# An antibody Fv against an archaeal peroxiredoxin

The starting design is an antibody Fv that sits on a largely helical patch of an archaeal peroxiredoxin. All structures and outcomes here are computed rather than measured, with the effect of each change inferred from a predicted complex.

Target sequence: MMTMETTRSEVRKKNKLVLVVSKGTLDGAYPAFILATTAAAQGMDVYMYFTFGGMKLLTKGQLENLSTSKDLGLTTEQLKELVARGGMPTIDQMLKMAAEAGVHINACSPTMKLFGTTKENLVLPEADVVGASTFLEWASDPDAITLFI

Starting design: VH: EVQLQESGPSLVKPSQTLSLTCSVTGDSIRGRYWSWIRKFPGNKLEYMGYISSGGSTYYHPSLKSRISITRDTSKNQYYLQLNSVTTEDTATYYCARPPQIYWGQGTSVTVSS VL: DIVLTQSPATLSVTPGDSVSLSCRASQSVWKYLHWYQQKSHESPRLLIKYAEILDSGIPSRFSGSGSGTDFTLSINSVETEDFGMYFCQQLYKYPYTFGGGTKLEIK

Backbone model:
Amino acid sequence: MMTMETTRSEVRKKNKLVLVVSKGTLDGAYPAFILATTAAAQGMDVYMYFTFGGMKLLTKGQLENLSTSKDLGLTTEQLKELVARGGMPTIDQMLKMAAEAGVHINACSPTMKLFGTTKENLVLPEADVVGASTFLEWASDPDAITLFI
Amino acid sequence: EVQLQESGPSLVKPSQTLSLTCSVTGDSIRGRYWSWIRKFPGNKLEYMGYISSGGSTYYHPSLKSRISITRDTSKNQYYLQLNSVTTEDTATYYCARPPQIYWGQGTSVTVSS
Amino acid sequence: DIVLTQSPATLSVTPGDSVSLSCRASQSVWKYLHWYQQKSHESPRLLIKYAEILDSGIPSRFSGSGSGTDFTLSINSVETEDFGMYFCQQLYKYPYTFGGGTKLEIK
């Protein structure tokens, strides 16, 4: 048998996206929200889990003032100008659009305790506050794509 | 499958309150956003507002003083209240699940004496 | 408010023709634009999500393109069931707004 078609396993379609969002930089936030909103538009069930640096993206006063990764080679002002010139939404808008599209927005409970962040400090009152065990329940789904960003 | 159905009066007198119900089947209304949209004579569509998964509301600025969107999760329904109606509120009213993927059948409301 | 201008207001065609409908936004809405079809006495039917993503169950003769301010809905080889109204909607900034519509009618 010289062909590679001897396997008859069912091709499994991924219908869930699980994102750990650990970076609170402007250039880290855009890929996270673009993937989340695009997956939701394609009919996937999407979970975002914001931890450590990523918590800035959910926190009042912080998501408006994100830093930019030094590896990018652009200043934050330069990146903001490129984004605005391209007509891309702000991170605040991207977060609201994700929530409206049904993306599950989740704040890491241990991070909130570590940083002293309260639920009242969160931009979205509908955001859930959950721990790593809840994240692992989503990530354990064999139909899930799980990404750490 | 998600289905939405509007119900309520087809005729309302000027200065009264228009009250409509959206009944949802195939999904729980808890955990998602729910909206109202209306279509005027002449094919003009207006996004009226929403109730969020957490119960917060957004209303079109021109309606903000007169509109209320509420929900009852135990009945899997959400509601539109529009106060002090005039003939200019004559329209077909739709409930819809954002980002407007699912629409109800629509209910025609005439405001006249 | 973001104004969406649809053109033409009416488009008369013969079944089998290919057509393009235009939606122009008064400011950038990036990719956050939907296209709907509405036939008489029916609710709007979603065709295209986020400028270019075909909704489930919509025939492949429909396609969408554009970003920013200029958007196009294309119908390859119009069929008799395609006649009706077509609306665009921006989902970029509240209040969400709709275009005035294009009527696609038989010549």

Residues are numbered sequentially along each chain, without an antibody numbering scheme.

The light chain covers a mostly nonpolar surface. Its W30 lies against target I34, G87, M88, P89 and M94, its Y32 against P89 and M97, and its K49 and Y50 meet A41. Nearby, target E100 takes hydrogen bonds from light-chain Y94 and Y96. Heavy-chain Y33 rests on target A99 and E100 and hydrogen-bonds to E126.

Each variant is compared with the parent sequence, meaning the best design up to that point.

## 1. Light-chain positions 92 and 94

The light chain changes from Y to M at position 92 and Y to K at position 94. The modelled interaction gets stronger, and both changes are carried forward.

In CDR-L3, M92 still packs against target P89, though the backbone hydrogen bond to Q93 goes. The positively charged K94 turns a hydrogen bond with target E100 into a salt bridge. Heavy-chain Y50 also engages E100, and light-chain S28 bonds to the backbone of target G87. Charge pairing may contribute, but neither change is tested alone.

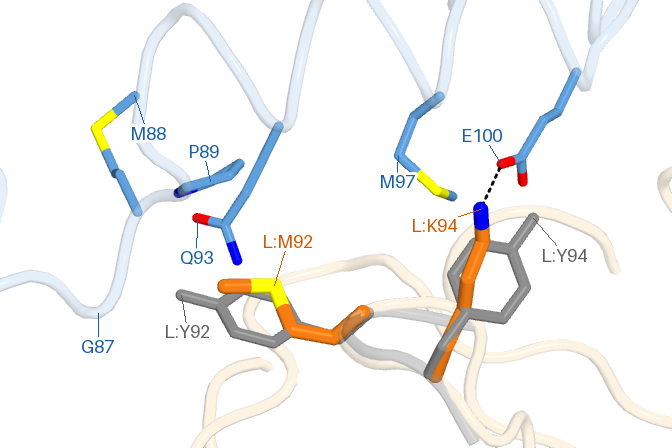
Light-chain Y to M at position 92 and Y to K at position 94 near target P89, Q93 and E100, with old side chains gray, new ones orange and target residues blue. Each close-up shows one of several predicted models, with close polar atoms joined by dashes; the discussion ignores those that don't recur across predictions.

## 2. Heavy-chain positions 54 and 98, light-chain position 94

This variant combines heavy-chain G to S at position 54 and P to N at position 98 with light-chain K to Y at position 94. It is a predicted gain and becomes the parent sequence.

S54 in CDR-H2 packs against target P125 and E126, where glycine only grazed E126. N98 in CDR-H3 hydrogen-bonds to target E100, which proline's side chain cannot do. The restored Y94 trades the salt bridge for a hydrogen bond and leans on target K96, while heavy-chain Y50 lets go of E100. The salt bridge is thus dispensable in this combination, though the credit cannot be divided.

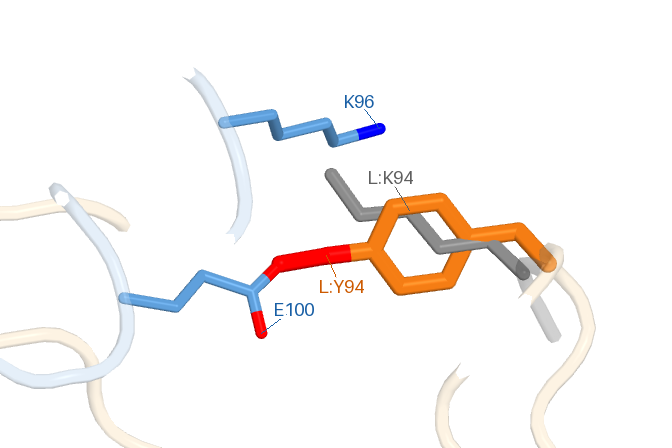
Light-chain K to Y at position 94, with target K96 and E100.

## 3. Heavy-chain position 99, light-chain position 50

With heavy-chain P to E at position 99 and light-chain Y to S at position 50, the design is expected to be a much weaker binder. The parent sequence stays.

S50 hardly reaches target A41, which the tyrosine ring covered. E99 only brushes target A40 and A101, and heavy-chain S54 slips off target P125. The lost ring, an acid near nonpolar residues and a CDR-H3 loop freed of a rigid proline could each contribute.

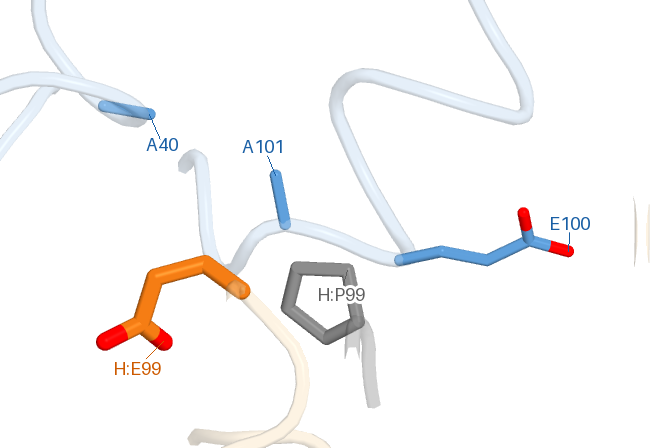
Heavy-chain P to E at position 99, with target A40, E100 and A101.

## 4. Light-chain position 32

Changing light-chain Y to I at position 32 is expected to hurt, so it is not kept.

Isoleucine holds on to target M97 but loses P89, and light-chain S28, also in CDR-L1, loses its hold on target G87. A broad ring probably spans the proline and methionine better than a short, branched side chain does.

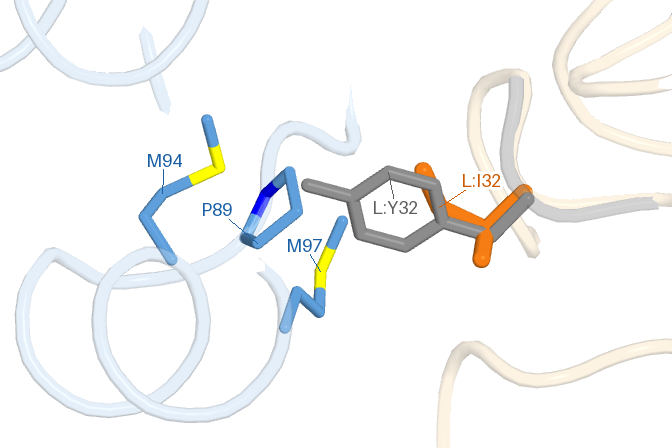
Light-chain Y to I at position 32, with target P89, M94 and M97.

## 5. Heavy-chain position 33

The heavy chain changes from Y to D at position 33. The result is a large predicted loss, and the change is dropped.

Y33 in CDR-H1 lies across target A99, E100 and E126 and hydrogen-bonds to E126. With aspartate, no reliable placement emerges for the antibody. Removing the ring is a likely cause, perhaps compounded by a negative charge near the target's glutamates.

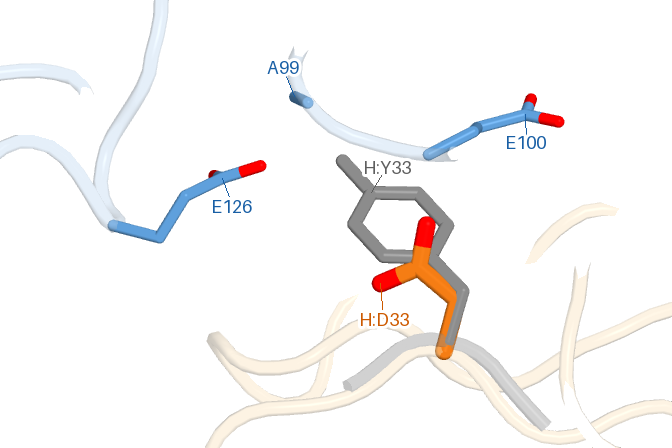
Heavy-chain Y to D at position 33, laid onto the parent's pose, with target A99, E100 and E126.

## 6. Heavy-chain positions 53 and 98, light-chain position 32

Heavy-chain S to T at position 53 and N to P at position 98 come with light-chain Y to F at position 32. The modelled interaction gets weaker, and none is retained.

T53, like serine, only skims target E126. F32 keeps target P89 and M97 and adds M94, whereas P98 gives up the hydrogen bond to target E100. That missing bond is a plausible explanation, although this variant does not isolate it.

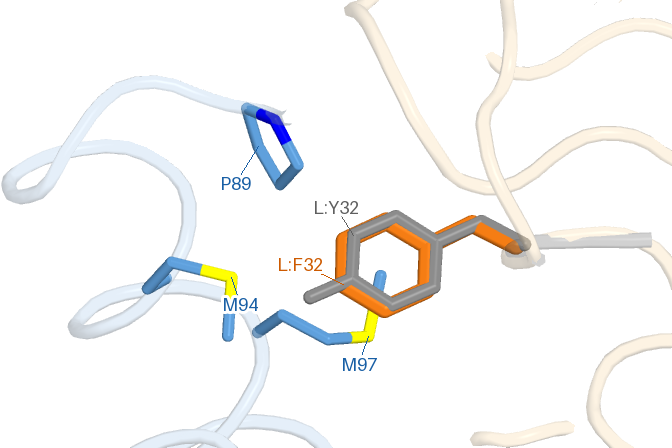
Light-chain Y to F at position 32, with target P89, M94 and M97.

## 7. Light-chain position 52

Light-chain E to S at position 52 leaves predicted binding about the same, and the parent sequence keeps its glutamate.

Neither side chain makes lasting contact with the target, so the charge at this CDR-L2 position seems to matter little.

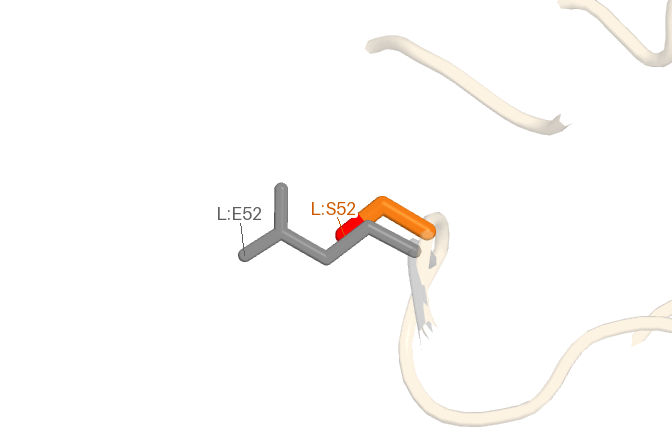
Light-chain E to S at position 52, with no target residue close enough to draw.

## 8. Heavy-chain position 33

Here the heavy chain changes from Y to N at position 33. A much weaker binder is expected, and tyrosine stays.

Asparagine hydrogen-bonds to the backbone at target A99 and E100 but no longer holds E126. The antibody shifts, with heavy-chain G31 bonding to target H104, R32 pairing with target D45, and S54 leaving target P125. Since a neutral residue also fares badly, charge alone is unlikely to explain the aspartate result. The lost ring is the common factor.

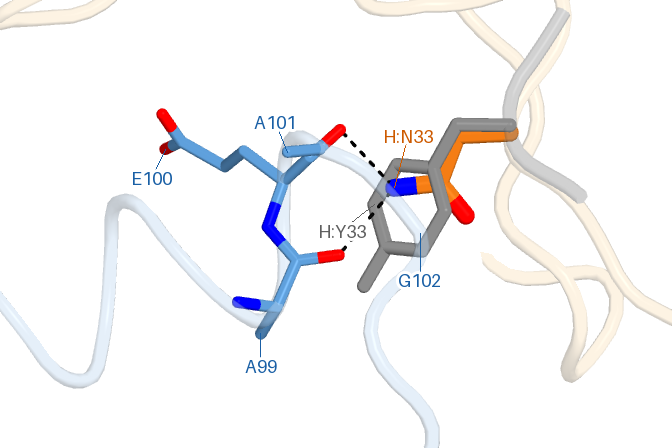
Heavy-chain Y to N at position 33, with the parent laid onto the new pose beside target A99, E100, A101 and G102.

## 9. Light-chain position 53

Light-chain I to G at position 53 gives a predicted loss and is set aside.

Isoleucine only lightly touches target A41 and Q42, and glycine loses even that, though light-chain K49 now packs against A41. Such small contact differences hardly explain the result. Glycine may make CDR-L2 more flexible.

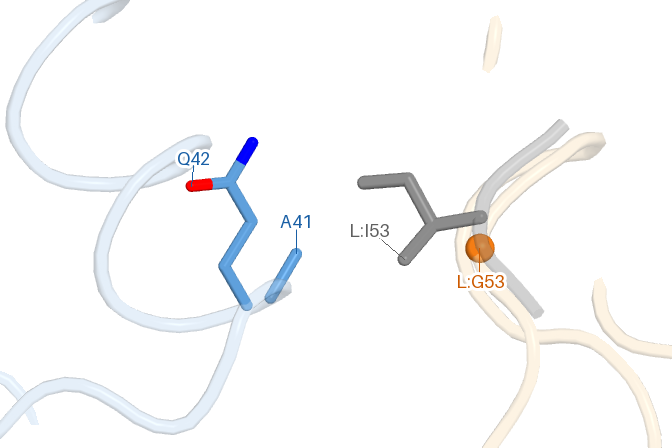
Light-chain I to G at position 53, with target A41 and Q42.

## 10. Light-chain positions 50, 94 and 96

The light chain takes Y to F at position 50, Y to R at position 94 and Y to T at position 96. Together they are expected to hurt badly, so the parent sequence stands.

F50 keeps target A41 and adds M97, and R94 forms salt bridges with target E100 and E126. T96, however, loses the tyrosine's hydrogen bond to E100, and heavy-chain S54 comes away from target P125. Removing Y96 may be the costly step, but it is not isolated. The new salt bridges do not rescue the combination.

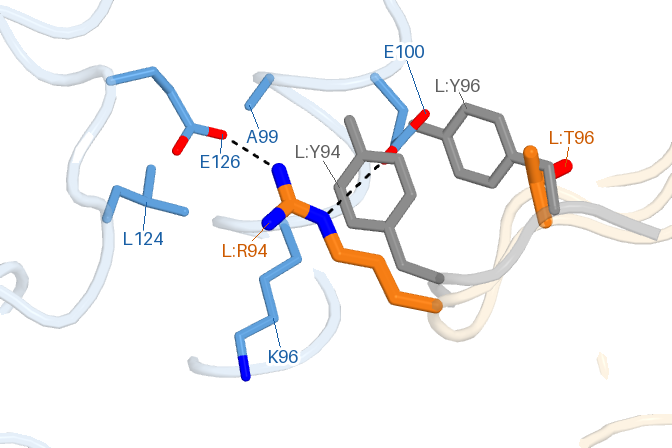
Light-chain Y to R at position 94 and Y to T at position 96, with the parent laid onto the new pose beside target K96, E100 and E126.

## 11. Heavy-chain position 33, light-chain positions 28 and 50

Heavy-chain Y to P at position 33 joins light-chain S to I at position 28 and Y to F at position 50. The modelled interaction gets far weaker, and all are discarded.

The prediction settles on no clear arrangement. In the parent, S28 bonds to the backbone of target G87 and light-chain Y50 covers target A41. Isoleucine lacks serine's hydroxyl, but the earlier single changes suggest that losing heavy-chain Y33 could be enough by itself.

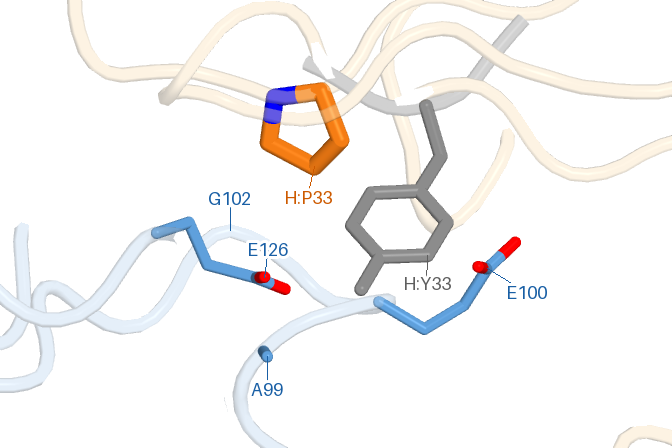
Heavy-chain Y to P at position 33, with target A99, E100, G102 and E126.

## 12. Heavy-chain position 101

Changing heavy-chain I to D at position 101 is expected to help, and this variant becomes the parent sequence.

Neither residue touches the target consistently. Nearby, however, heavy-chain R32 now packs against target G102, N98 against E100, and P99 against A101. Light-chain S28 loses its packing on target G87 but keeps the hydrogen bond. The effect appears indirect, perhaps through how CDR-H3 is held.

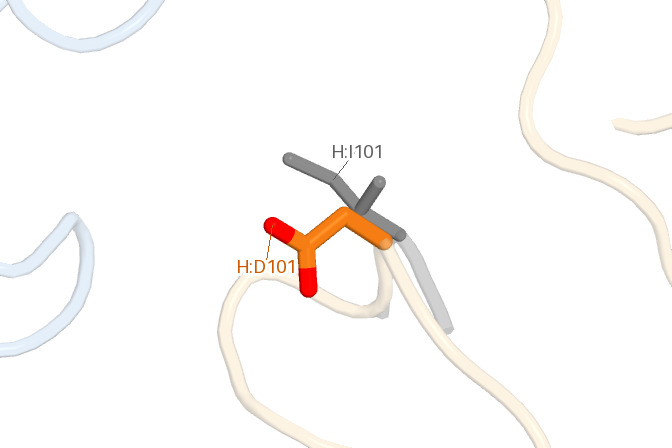
Heavy-chain I to D at position 101, with no target residue near enough to show.

## 13. Heavy-chain positions 32, 33 and 56

The heavy chain takes R to Y at position 32, Y to E at position 33 and S to G at position 56. A large predicted loss follows, and the parent sequence is unchanged.

The antibody can no longer be placed reliably. In the parent, R32 rests on target G102 and S56 just brushes target P125. Swapping Y33 for an acid beside target E100 and E126 is the likeliest cause, and a tyrosine next door does not compensate.

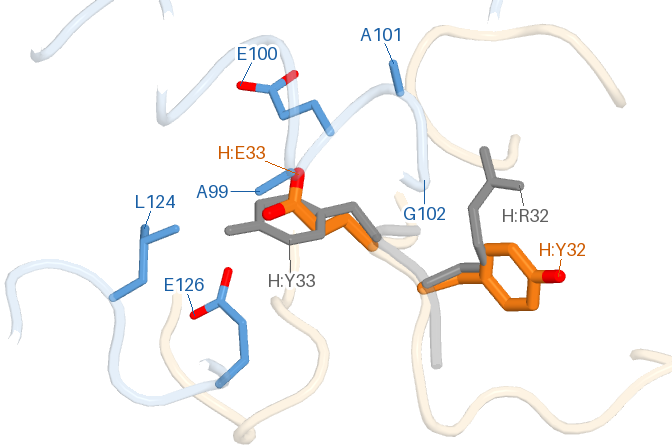
Heavy-chain R to Y at position 32 and Y to E at position 33, laid onto the parent's pose, with target E100, G102 and E126.

## 14. Heavy-chain position 33, light-chain position 53

Heavy-chain Y to W at position 33 is paired with light-chain I to V at position 53. Predicted binding holds about level, and neither is adopted.

Tryptophan covers target A99, E100 and E126 and extends to K96. The tyrosine's hydrogen bond to E126 disappears, but heavy-chain S52 and S54 now bond to that glutamate. V53 packs against target A41, as isoleucine does in this parent. The pair suggests that a large aromatic face matters more at position 33 than the hydroxyl.

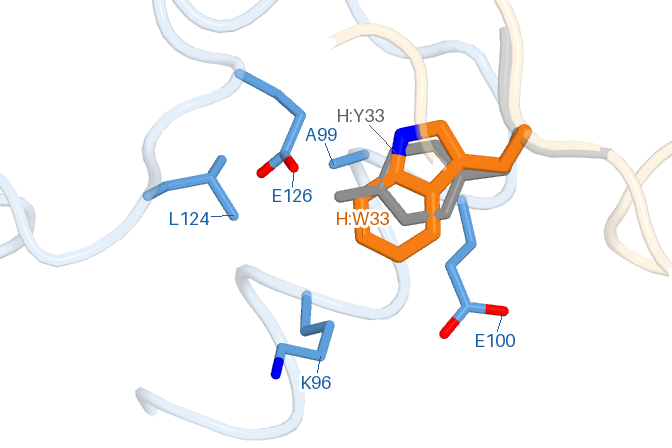
Heavy-chain Y to W at position 33, with target K96, A99, E100 and E126.

## 15. Light-chain position 32

Light-chain Y to W at position 32 brings no clear predicted gain or loss, so tyrosine remains.

Tryptophan keeps target P89 and M97 and adds Q93 and M94. Meanwhile, heavy-chain N98 stops packing against target E100, and light-chain Y50 leaves target T37. The larger ring seems to fit, with its extra reach possibly offset by those losses.

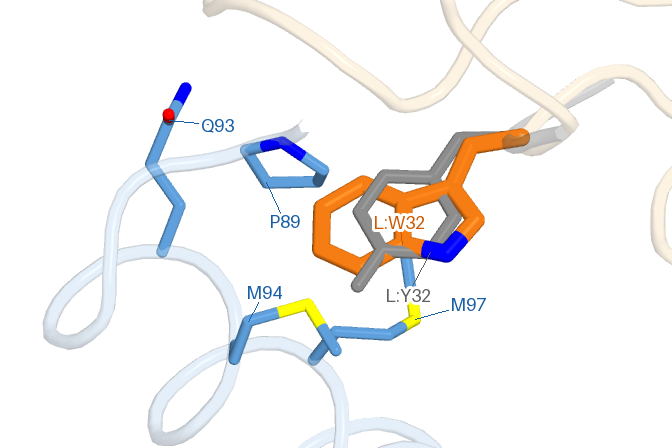
Light-chain Y to W at position 32, with target P89, Q93, M94 and M97.

## 16. Heavy-chain positions 33 and 50, light-chain position 96

This variant has heavy-chain Y to D at position 33 and Y to S at position 50, plus light-chain Y to H at position 96. It is expected to be a far weaker binder and is not taken forward.

All the replaced tyrosines border target E100, heavy-chain Y50 only loosely, and without them no dependable binding arrangement is predicted. Aspartate at position 33 is already very costly alone, so little can be inferred about the other changes.

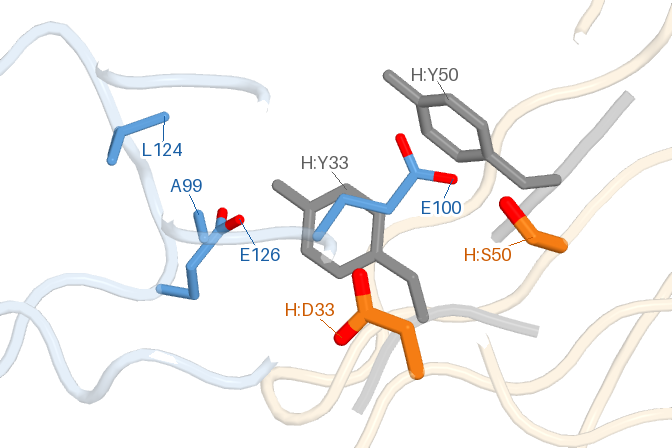
Heavy-chain Y to D at position 33 and Y to S at position 50, with target A99, E100, L124 and E126.

## The best design

Variant 12 is the best overall. It has a confidently predicted interface and is expected to bind much more strongly than the starting design. It carries heavy-chain S54, N98 and D101 and light-chain M92, with light-chain position 94 back at tyrosine.

Final sequence: VH: EVQLQESGPSLVKPSQTLSLTCSVTGDSIRGRYWSWIRKFPGNKLEYMGYISSSGSTYYHPSLKSRISITRDTSKNQYYLQLNSVTTEDTATYYCARNPQDYWGQGTSVTVSS VL: DIVLTQSPATLSVTPGDSVSLSCRASQSVWKYLHWYQQKSHESPRLLIKYAEILDSGIPSRFSGSGSGTDFTLSINSVETEDFGMYFCQQLMKYPYTFGGGTKLEIK

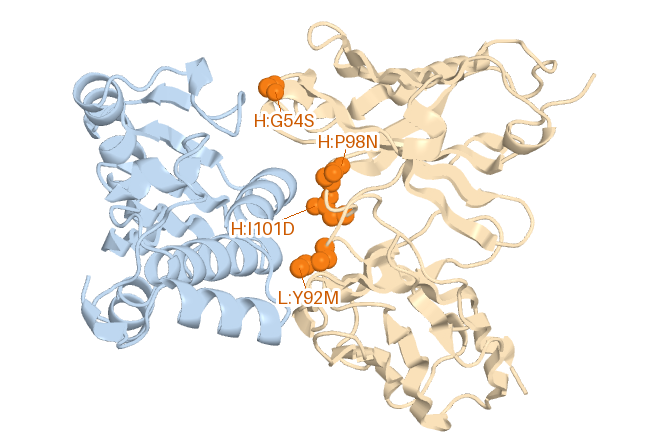
The whole final complex, with the target pale blue, the binder pale orange and side chains that differ from the start as orange spheres.

## What this target wants from a binder

The predictions favor a large aromatic residue at heavy-chain position 33, lying across target A99, E100 and E126. Tyrosine suits it, and tryptophan appears tolerated. They also favor a ring, tyrosine or tryptophan, at light-chain position 32 over target P89 and M97. Light-chain W30 and Y50 cover more of the nonpolar surface, although W30 is never varied and Y50 changes only in combinations.

Around target E100, the favored design uses neutral hydrogen-bond donors: heavy-chain N98 and light-chain Y94 and Y96. At the edges, heavy-chain S54 meets target P125 and E126, and light-chain S28 bonds to G87. Aspartate is favored over isoleucine at heavy-chain position 101, despite making no steady contact.

The predictions argue against nonaromatic residues at heavy-chain position 33, isoleucine at light-chain position 32 and glycine at light-chain position 53. New salt bridges or extra contacts are not, by themselves, a dependable sign of a predicted gain.